Target, a type II toxin-antitoxin system RelE/ParE family toxin from Coriobacteriales: MPAPRILPAAYEDILNIADYRIREVGPNSAETITNRLLDTSDLLEETPLIGPLHHDPALQSMGYRKLLCGHYVCIYRIVDDIPIVYRVFHESQNYTADFLWEM

Starting binder, a 124-residue nanobody (VHH): QVQLVETGGGLVQPGGSLRLSCTASGFNFGRYGMNWVRQAPGKGLEWLSGISYKGGYISYADSVKGRFTISRDNAKNTLYLQMNSLQPDDTAVYFCARGLSGLVPGTLSTLYYWGQGTQVTVSS

Modelled complex:
């Protein structure tokens, strides 16, 4: 399976998470979480279907899957055999409406 | 222990080219984004370019876009900066720097590990 592609918006999501962790906890916390998020994304190369289809009917119908990493959710789908990570949200965010709006 | 060693600096004429190298040791180079930063005489630090851990995301400061090219060879633990169309304003000490993850935010605030720098002088 091809290596996953992280879209610019997802890349920015991870950067924002890192920035939050630097300010609220410290640079070691930011390093740990960003490495876990990148490692989680890298799992999609070998196991692209590891995340279940998203439970929201609109996202599910478009083929979006979610993959948990601690308190964060990677929203991805497979397009032309390439796993594409669209966004990374905190599990407590009400992201479904915002994600659909920006599509 | 993280170590970053820049080489390839020197004296070059305006319009000339120079290639910088940064050799990394003491960490898993292929897991981290890498950056180039410079400091001109009497000025502050200026972030120039960054490249993500697998090379899939590259960004440049407007001041060098189109003239400088960042690249990496993870098998050799080496970061590169190809500098073309050099001008006197490019005279500076050039540093390679490592951030916290495989990402490159394009800012100085997340750059925690630095080399000692290499001098580039552009003069006729």
């Amino acid at each position: 399976m091809p290596a996953p592609r992280i879209l610019p918006a997802a890349y920015e999501d991870i950067l924002n998470i890192a920035d939050y962790r630097i300010r609220e906890v410290g640079p070691n916390s930011a390093e740990t979480i960003t490495n876990r998020l990148l490692d989680t994304s890298d799992l999609l190369e070998e196991t692209p279907l590891i995340g279940p289809l998203h439970h929201d009917p609109a996202l599910q119908s478009m083929g979006y899957r979610k993959l948990l990493c601690g308190h964060y959710v990677c929203i991805y789908r497979i397009v032309d055999d390439i796993p594409i990570v669209y966004r990374v949200f905190h599990e407590s965010q009400n992201y479904t409406a915002d994600f659909l709006w920006e599509m | 222990q993280v170590q970053l060693v820049e080489t390839g600096g020197g004296l070059v004429q305006p319009g000339g080219s120079l290639r910088l190298s940064c050799t990394a040791s003491g960490f898993n180079f292929g897991r981290y984004g890498m950056n180039w930063v410079r400091q001109a005489p009497g000025k502050g630090l200026e972030w120039l370019s960054g490249i993500s851990y697998k090379g899939g995301y590259i960004s440049y400061a407007d001041s060098v876009k189109g003239r400088f090219t960042i690249s990496r060879d993870n098998a050799k633990n080496t970061l590169y900066l190809q500098m073309n169309s050099l001008q006197p304003d490019d005279t500076a000490v050039y540093f390679c720097a490592r951030g916290l993850s495989g990402l490159v935010p394009g800012t100085l605030s997340t750059l925690y590990y630095w080399g000692q720098g290499t001098q580039v002088t552009v003069s006729s």

The site is a helical surface where the target's hydrophobic Y11, I14, L15, I22, P27 and L38 lie alongside its acidic E31, D39 and D42. The starting binder meets these acids with R98, R31 and K54, respectively, and supplies much of the hydrophobic packing from CDR3. Numbering is sequential along each chain and follows no antibody scheme. All structures and effects described here are computed rather than measured.

Each design makes replacements in the parent sequence, meaning the best binder up to that point.

## Design 1: Y32N

According to the prediction, the Y32N variant binds the target about as well as the parent sequence. In CDR1, Y32 hydrogen bonds to target E31, whereas the shorter asparagine finds no lasting partner. Binder S101 gains a hydrogen bond to target T34, which may offset the loss. Y32 is retained.

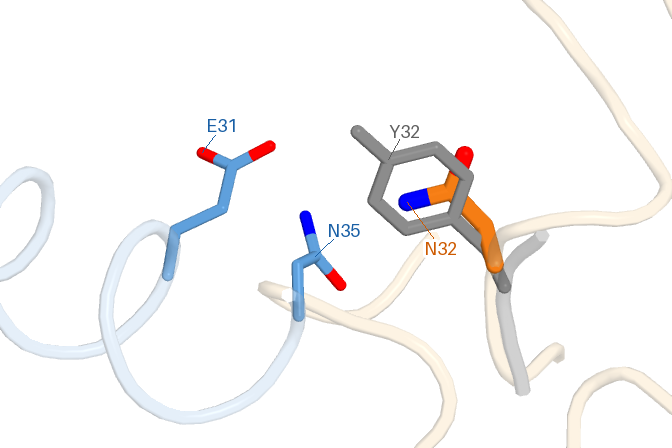
Y32N beside target E31 and N35, with the old side chain in gray, the new one in orange and target residues in blue. These views use one predicted model apiece and draw its polar contacts as dashes; the text follows the consensus of the predictions, so the two can differ.

## Design 2: S101D

Following S101D, the target is expected to be bound less well than by the parent sequence. The CDR3 serine only grazes target T34 and N35, and with aspartate the binder cannot be placed reliably. A negative charge may be unwelcome on this acidic surface, though there are no dependable contacts to confirm that. Serine stays.

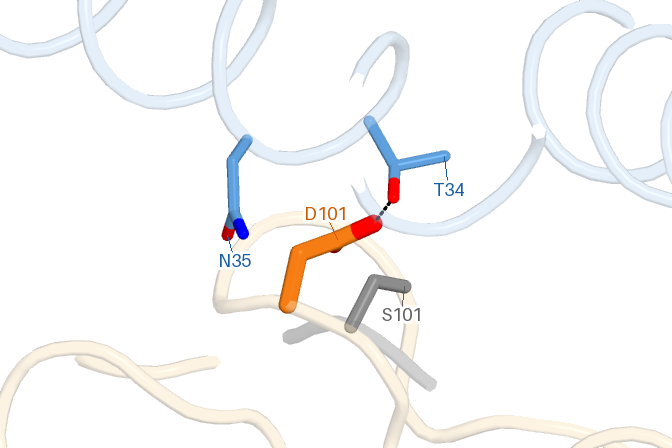
S101D with target T34 and N35.

## Design 3: V104I

V104I is of interest because it leaves predicted binding essentially unchanged. Either residue at this CDR3 position forms a backbone hydrogen bond to target Y11. The larger isoleucine also rests against that tyrosine, but binder P105 loses its packing with target L15, so the changes may cancel. The replacement is not adopted.

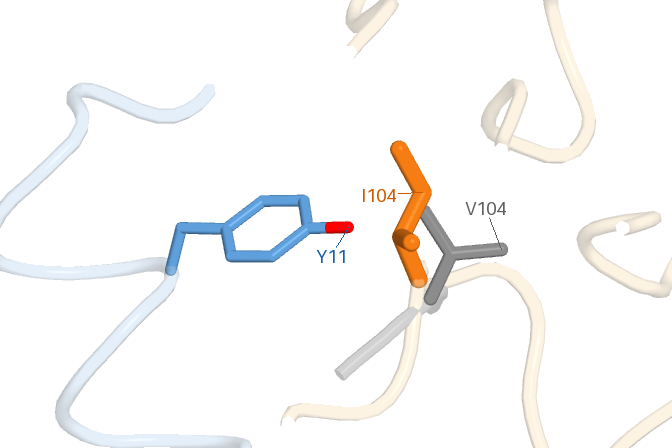
V104I next to target Y11.

## Design 4: Y53R+Y57M+L103W

The Y53R+Y57M+L103W variant is predicted to bind worse than the parent sequence. Before the change, Y53 in CDR2 contacts target L38 and D42, Y57 lies against target Y11, and L103 in CDR3 nestles among target Y11, I14, L15 and L38. The variant yields no trustworthy arrangement of the complex. Tryptophan may be too bulky for the leucine's place, but the three effects cannot be separated, and the set is discarded.

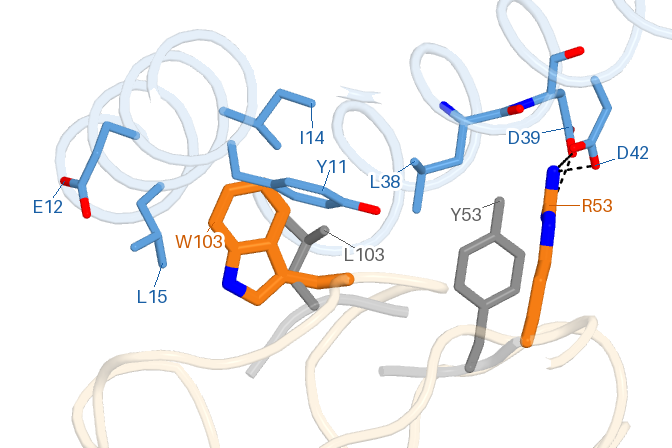
L103W and Y53R with target Y11, E12, I14, L15, L38, D39 and D42.

## Design 5: Y53R+L100I+V104P

With Y53R+L100I+V104P, the target is expected to be bound better than by the parent sequence. R53 preserves the packing against target L38 and exchanges a hydrogen bond to target D42 for salt bridges with D39 and D42. In CDR3, I100 keeps target P27 but gives up I22 and E31, while P104 loses the backbone hydrogen bond to target Y11 and only brushes L15.

Elsewhere, binder Y57 gains packing against target L15 as P105 loses it, and the backbone of binder G102 now hydrogen bonds to target N35. Arginine plausibly suits the acidic patch, although no single replacement can be credited. All three are carried forward.

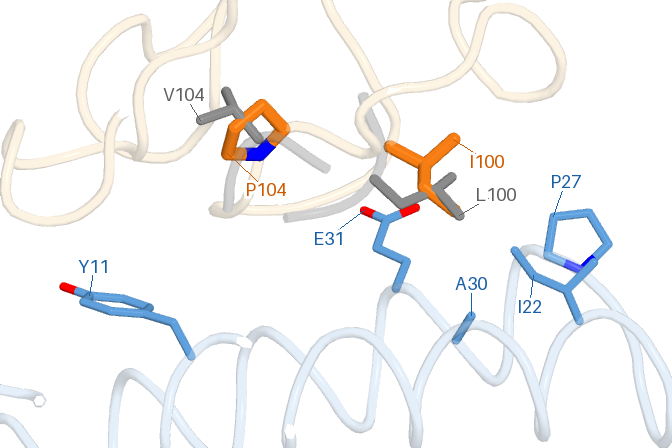
L100I and V104P with target Y11, I22, P27, A30 and E31.

## Design 6: P105Y

P105Y merits attention because it improves predicted binding. The CDR3 proline has no persistent contact in the parent sequence, whereas tyrosine reaches target L15 and I22 and hydrogen bonds to D19. Its ring probably covers hydrophobic surface that proline leaves open, with the hydroxyl free to find a polar partner. Y105 joins the parent sequence.

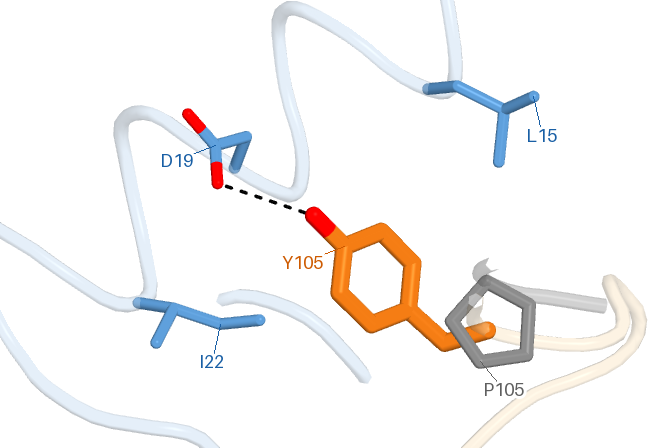
P105Y with target L15, D19 and I22.

## Design 7: S101T

According to the prediction, the S101T variant binds worse than the parent sequence. Binder S101 now fits against target E31 and T34, and threonine holds only T34. Since both side chains carry a hydroxyl, the added methyl group may disturb a close fit. Serine is kept.

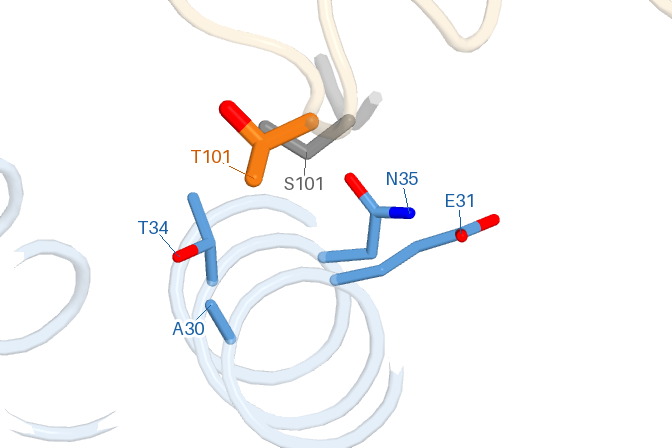
S101T with target A30, E31, T34 and N35.

## Design 8: G99E

Following G99E, the target is expected to be bound far better than by the parent sequence. Neither glycine nor glutamate at this CDR3 position holds a contact with the target, so direct interactions do not explain the gain. Its neighbours do change: binder I100 adds packing against target E31, and Y105 leaves target L15, settling against A30 and hydrogen bonding to its backbone. Binder L103 also loses target L38. Replacing a flexible glycine may favor a loop shape that seats these residues better. E99 is carried forward.

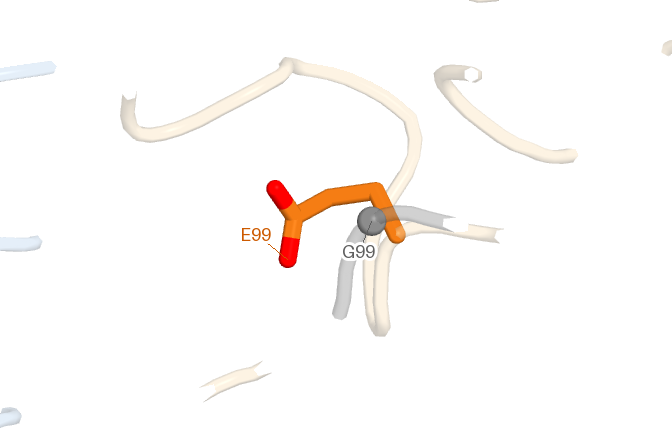
G99E, with no target residue near enough to be drawn.

## Design 9: Y105P

Y105P is informative because it greatly impairs predicted binding. In the parent sequence, Y105 lies among target A18, I22, A30 and T34, hydrogen bonding to T34 and the A30 backbone. Proline leaves only a glancing contact with target L15. Together with design 6, this reversal suggests that the tyrosine is a major anchor, and it stays.

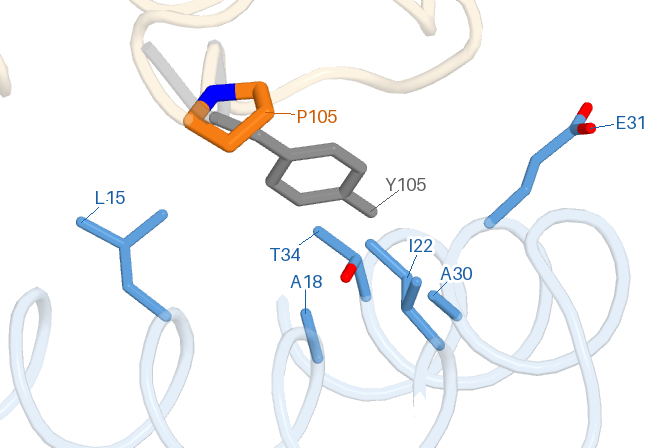
Y105P with target L15, A18, I22, A30, E31 and T34.

## Design 10: I100D

The I100D variant is predicted to bind worse than the parent sequence. Isoleucine rests against target P27 and E31. Aspartate loses P27 and brings its negative charge close to E31, while binder Y105 loses its packing with target T34. Charge repulsion and reduced hydrophobic contact are both likely costs. I100 is retained.

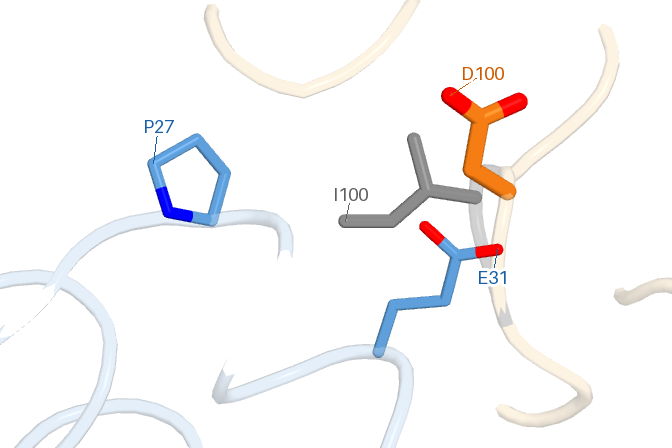
I100D beside target P27 and E31.

## Design 11: S101G

After S101G, the target is expected to be bound far worse than by the parent sequence. The serine's packing against target E31 and T34 gives way to faint contact with E31 and N35. Binder Y105 also loses its hydrogen bond to target A30 and its packing with A30 and T34, regaining L15 instead. New contacts of binder L103 with target L38 and binder Y112 with target P27 do not compensate. Serine may therefore help to position the tyrosine as well as filling its own space, and it is kept.

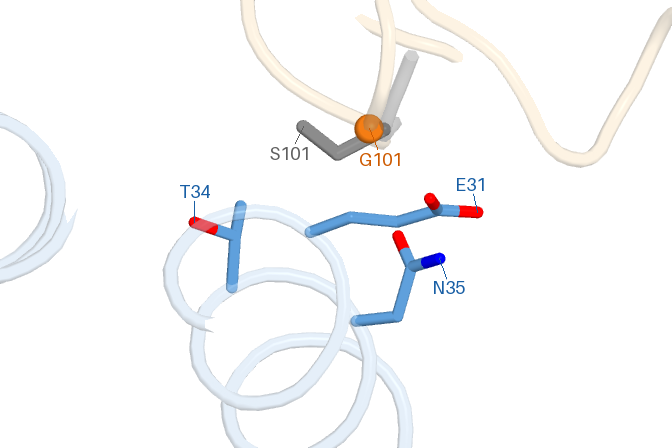
S101G with target E31, T34 and N35.

## Design 12: R53L

R53L is of interest because it weakens predicted binding. The CDR2 arginine forms salt bridges with target D39 and D42, lies along L38 and hydrogen bonds to the L38 backbone. Leucine, shorter and uncharged, scarcely reaches L38, and a new contact between binder T110 and target I22 does not make up the difference. Length and positive charge both appear useful here. R53 stays.

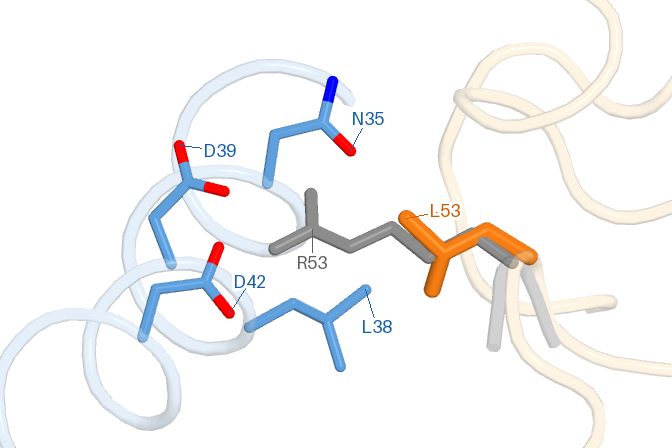
R53L with target N35, L38, D39 and D42.

## Design 13: K54G

According to the prediction, the K54G variant binds much like the parent sequence. Glycine removes this CDR2 position's salt bridge with target D42 and offers no stable contact in exchange. The bridge may be dispensable because binder R53 already engages the same acid. The parent sequence is unchanged.

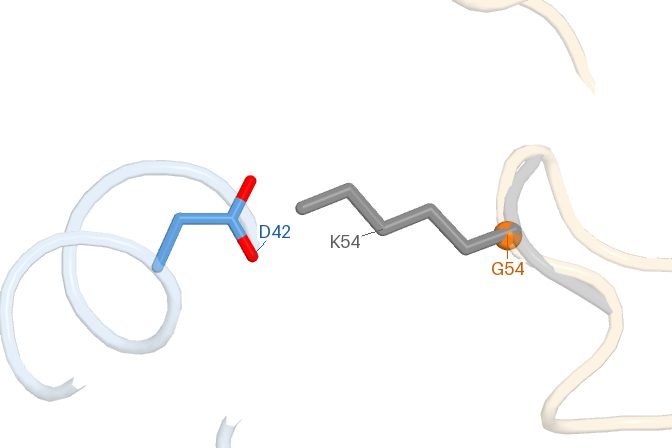
K54G near target D42.

## Design 14: K54R

Following K54R, the target is expected to be bound about as well as by the parent sequence. Arginine keeps the salt bridge with target D42 and adds another with E45, while binder Y105 picks up target L15. As neither removing nor extending the charge pairing matters much, position 54 seems peripheral. Lysine remains.

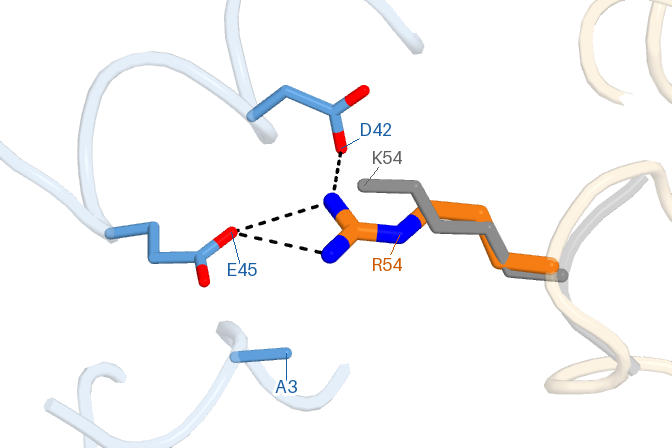
K54R with target A3, D42 and E45.

## Design 15: G102A

G102A merits attention because it impairs predicted binding. The backbone hydrogen bond from this CDR3 position to target N35 survives, but binder R53 no longer packs against target L38. The methyl group may crowd the interface or disfavor a backbone conformation open to glycine, and the contacts do not settle which. G102 is retained.

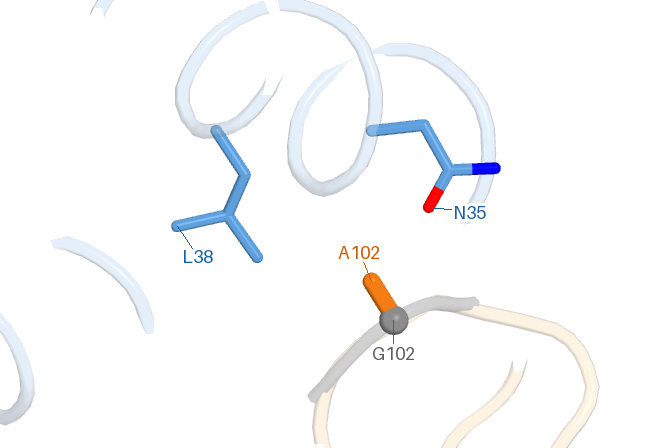
G102A with target N35 and L38.

## Design 16: R53Y+I100L+Y105P

The R53Y+I100L+Y105P variant is predicted to bind far worse than the parent sequence. Restoring these starting residues removes the arginine that pairs with target D39 and D42, the isoleucine on target P27 and E31, and the tyrosine among target A18, I22, A30 and T34. No reliable complex emerges. The result agrees with that of Y105P alone, but the shares of the other two replacements are unresolved. None is adopted.

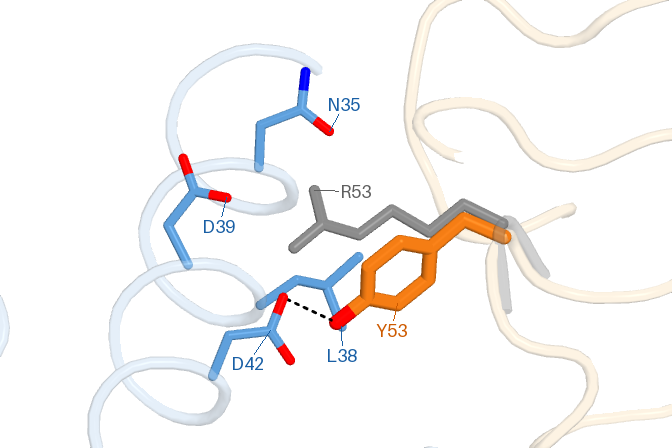
R53Y with target N35, L38, D39 and D42.

## The final design and what the target favors

The best design overall carries Y53R+G99E+L100I+V104P+P105Y. It is predicted to bind far better than the starting nanobody, and its interface is modelled with confidence.

Final sequence: QVQLVETGGGLVQPGGSLRLSCTASGFNFGRYGMNWVRQAPGKGLEWLSGISRKGGYISYADSVKGRFTISRDNAKNTLYLQMNSLQPDDTAVYFCAREISGLPYGTLSTLYYWGQGTQVTVSS

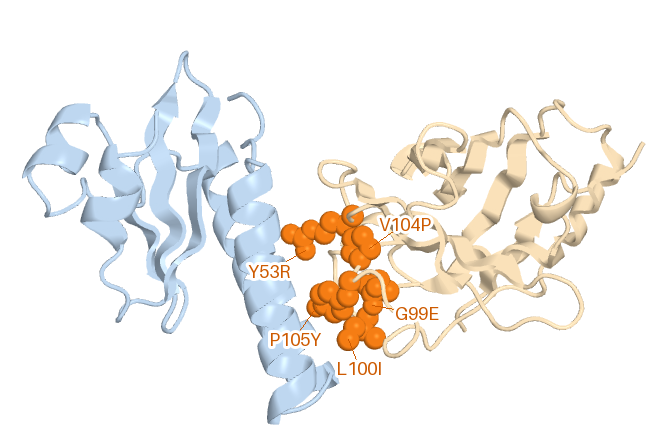
The whole final complex, with the target in pale blue, the binder in pale orange and side chains that differ from the start as orange spheres.

The predictions favor a CDR3 that fits closely against the target's helices. Binder position 105 is best served by tyrosine, which combines ring packing with hydrogen bonding around target A30 and T34. Aliphatic side chains extend the packing, with binder I100 on target P27 and E31 and binder L103 among target Y11, I14, L15 and T34. Between them, the loop prefers a small, neutral serine at 101 and glycine at 102. Glutamate is strongly favored over glycine at 99, apparently through an indirect effect.

At target D39 and D42, the predictions favor a long, positive side chain at binder position 53, while position 54 tolerates lysine, arginine or glycine. Binder R31 pairs with target D39, and binder Y57 covers target Y11 and L15, although these two, like L103 and P104, are never tested in isolation.

The changes to avoid in the binder are aspartate at 100 or 101, enlarging or removing the serine side chain at 101, alanine at 102, leucine at 53 and proline at 105. Extra contacts alone, as with V104I and K54R, do not ensure better predicted binding.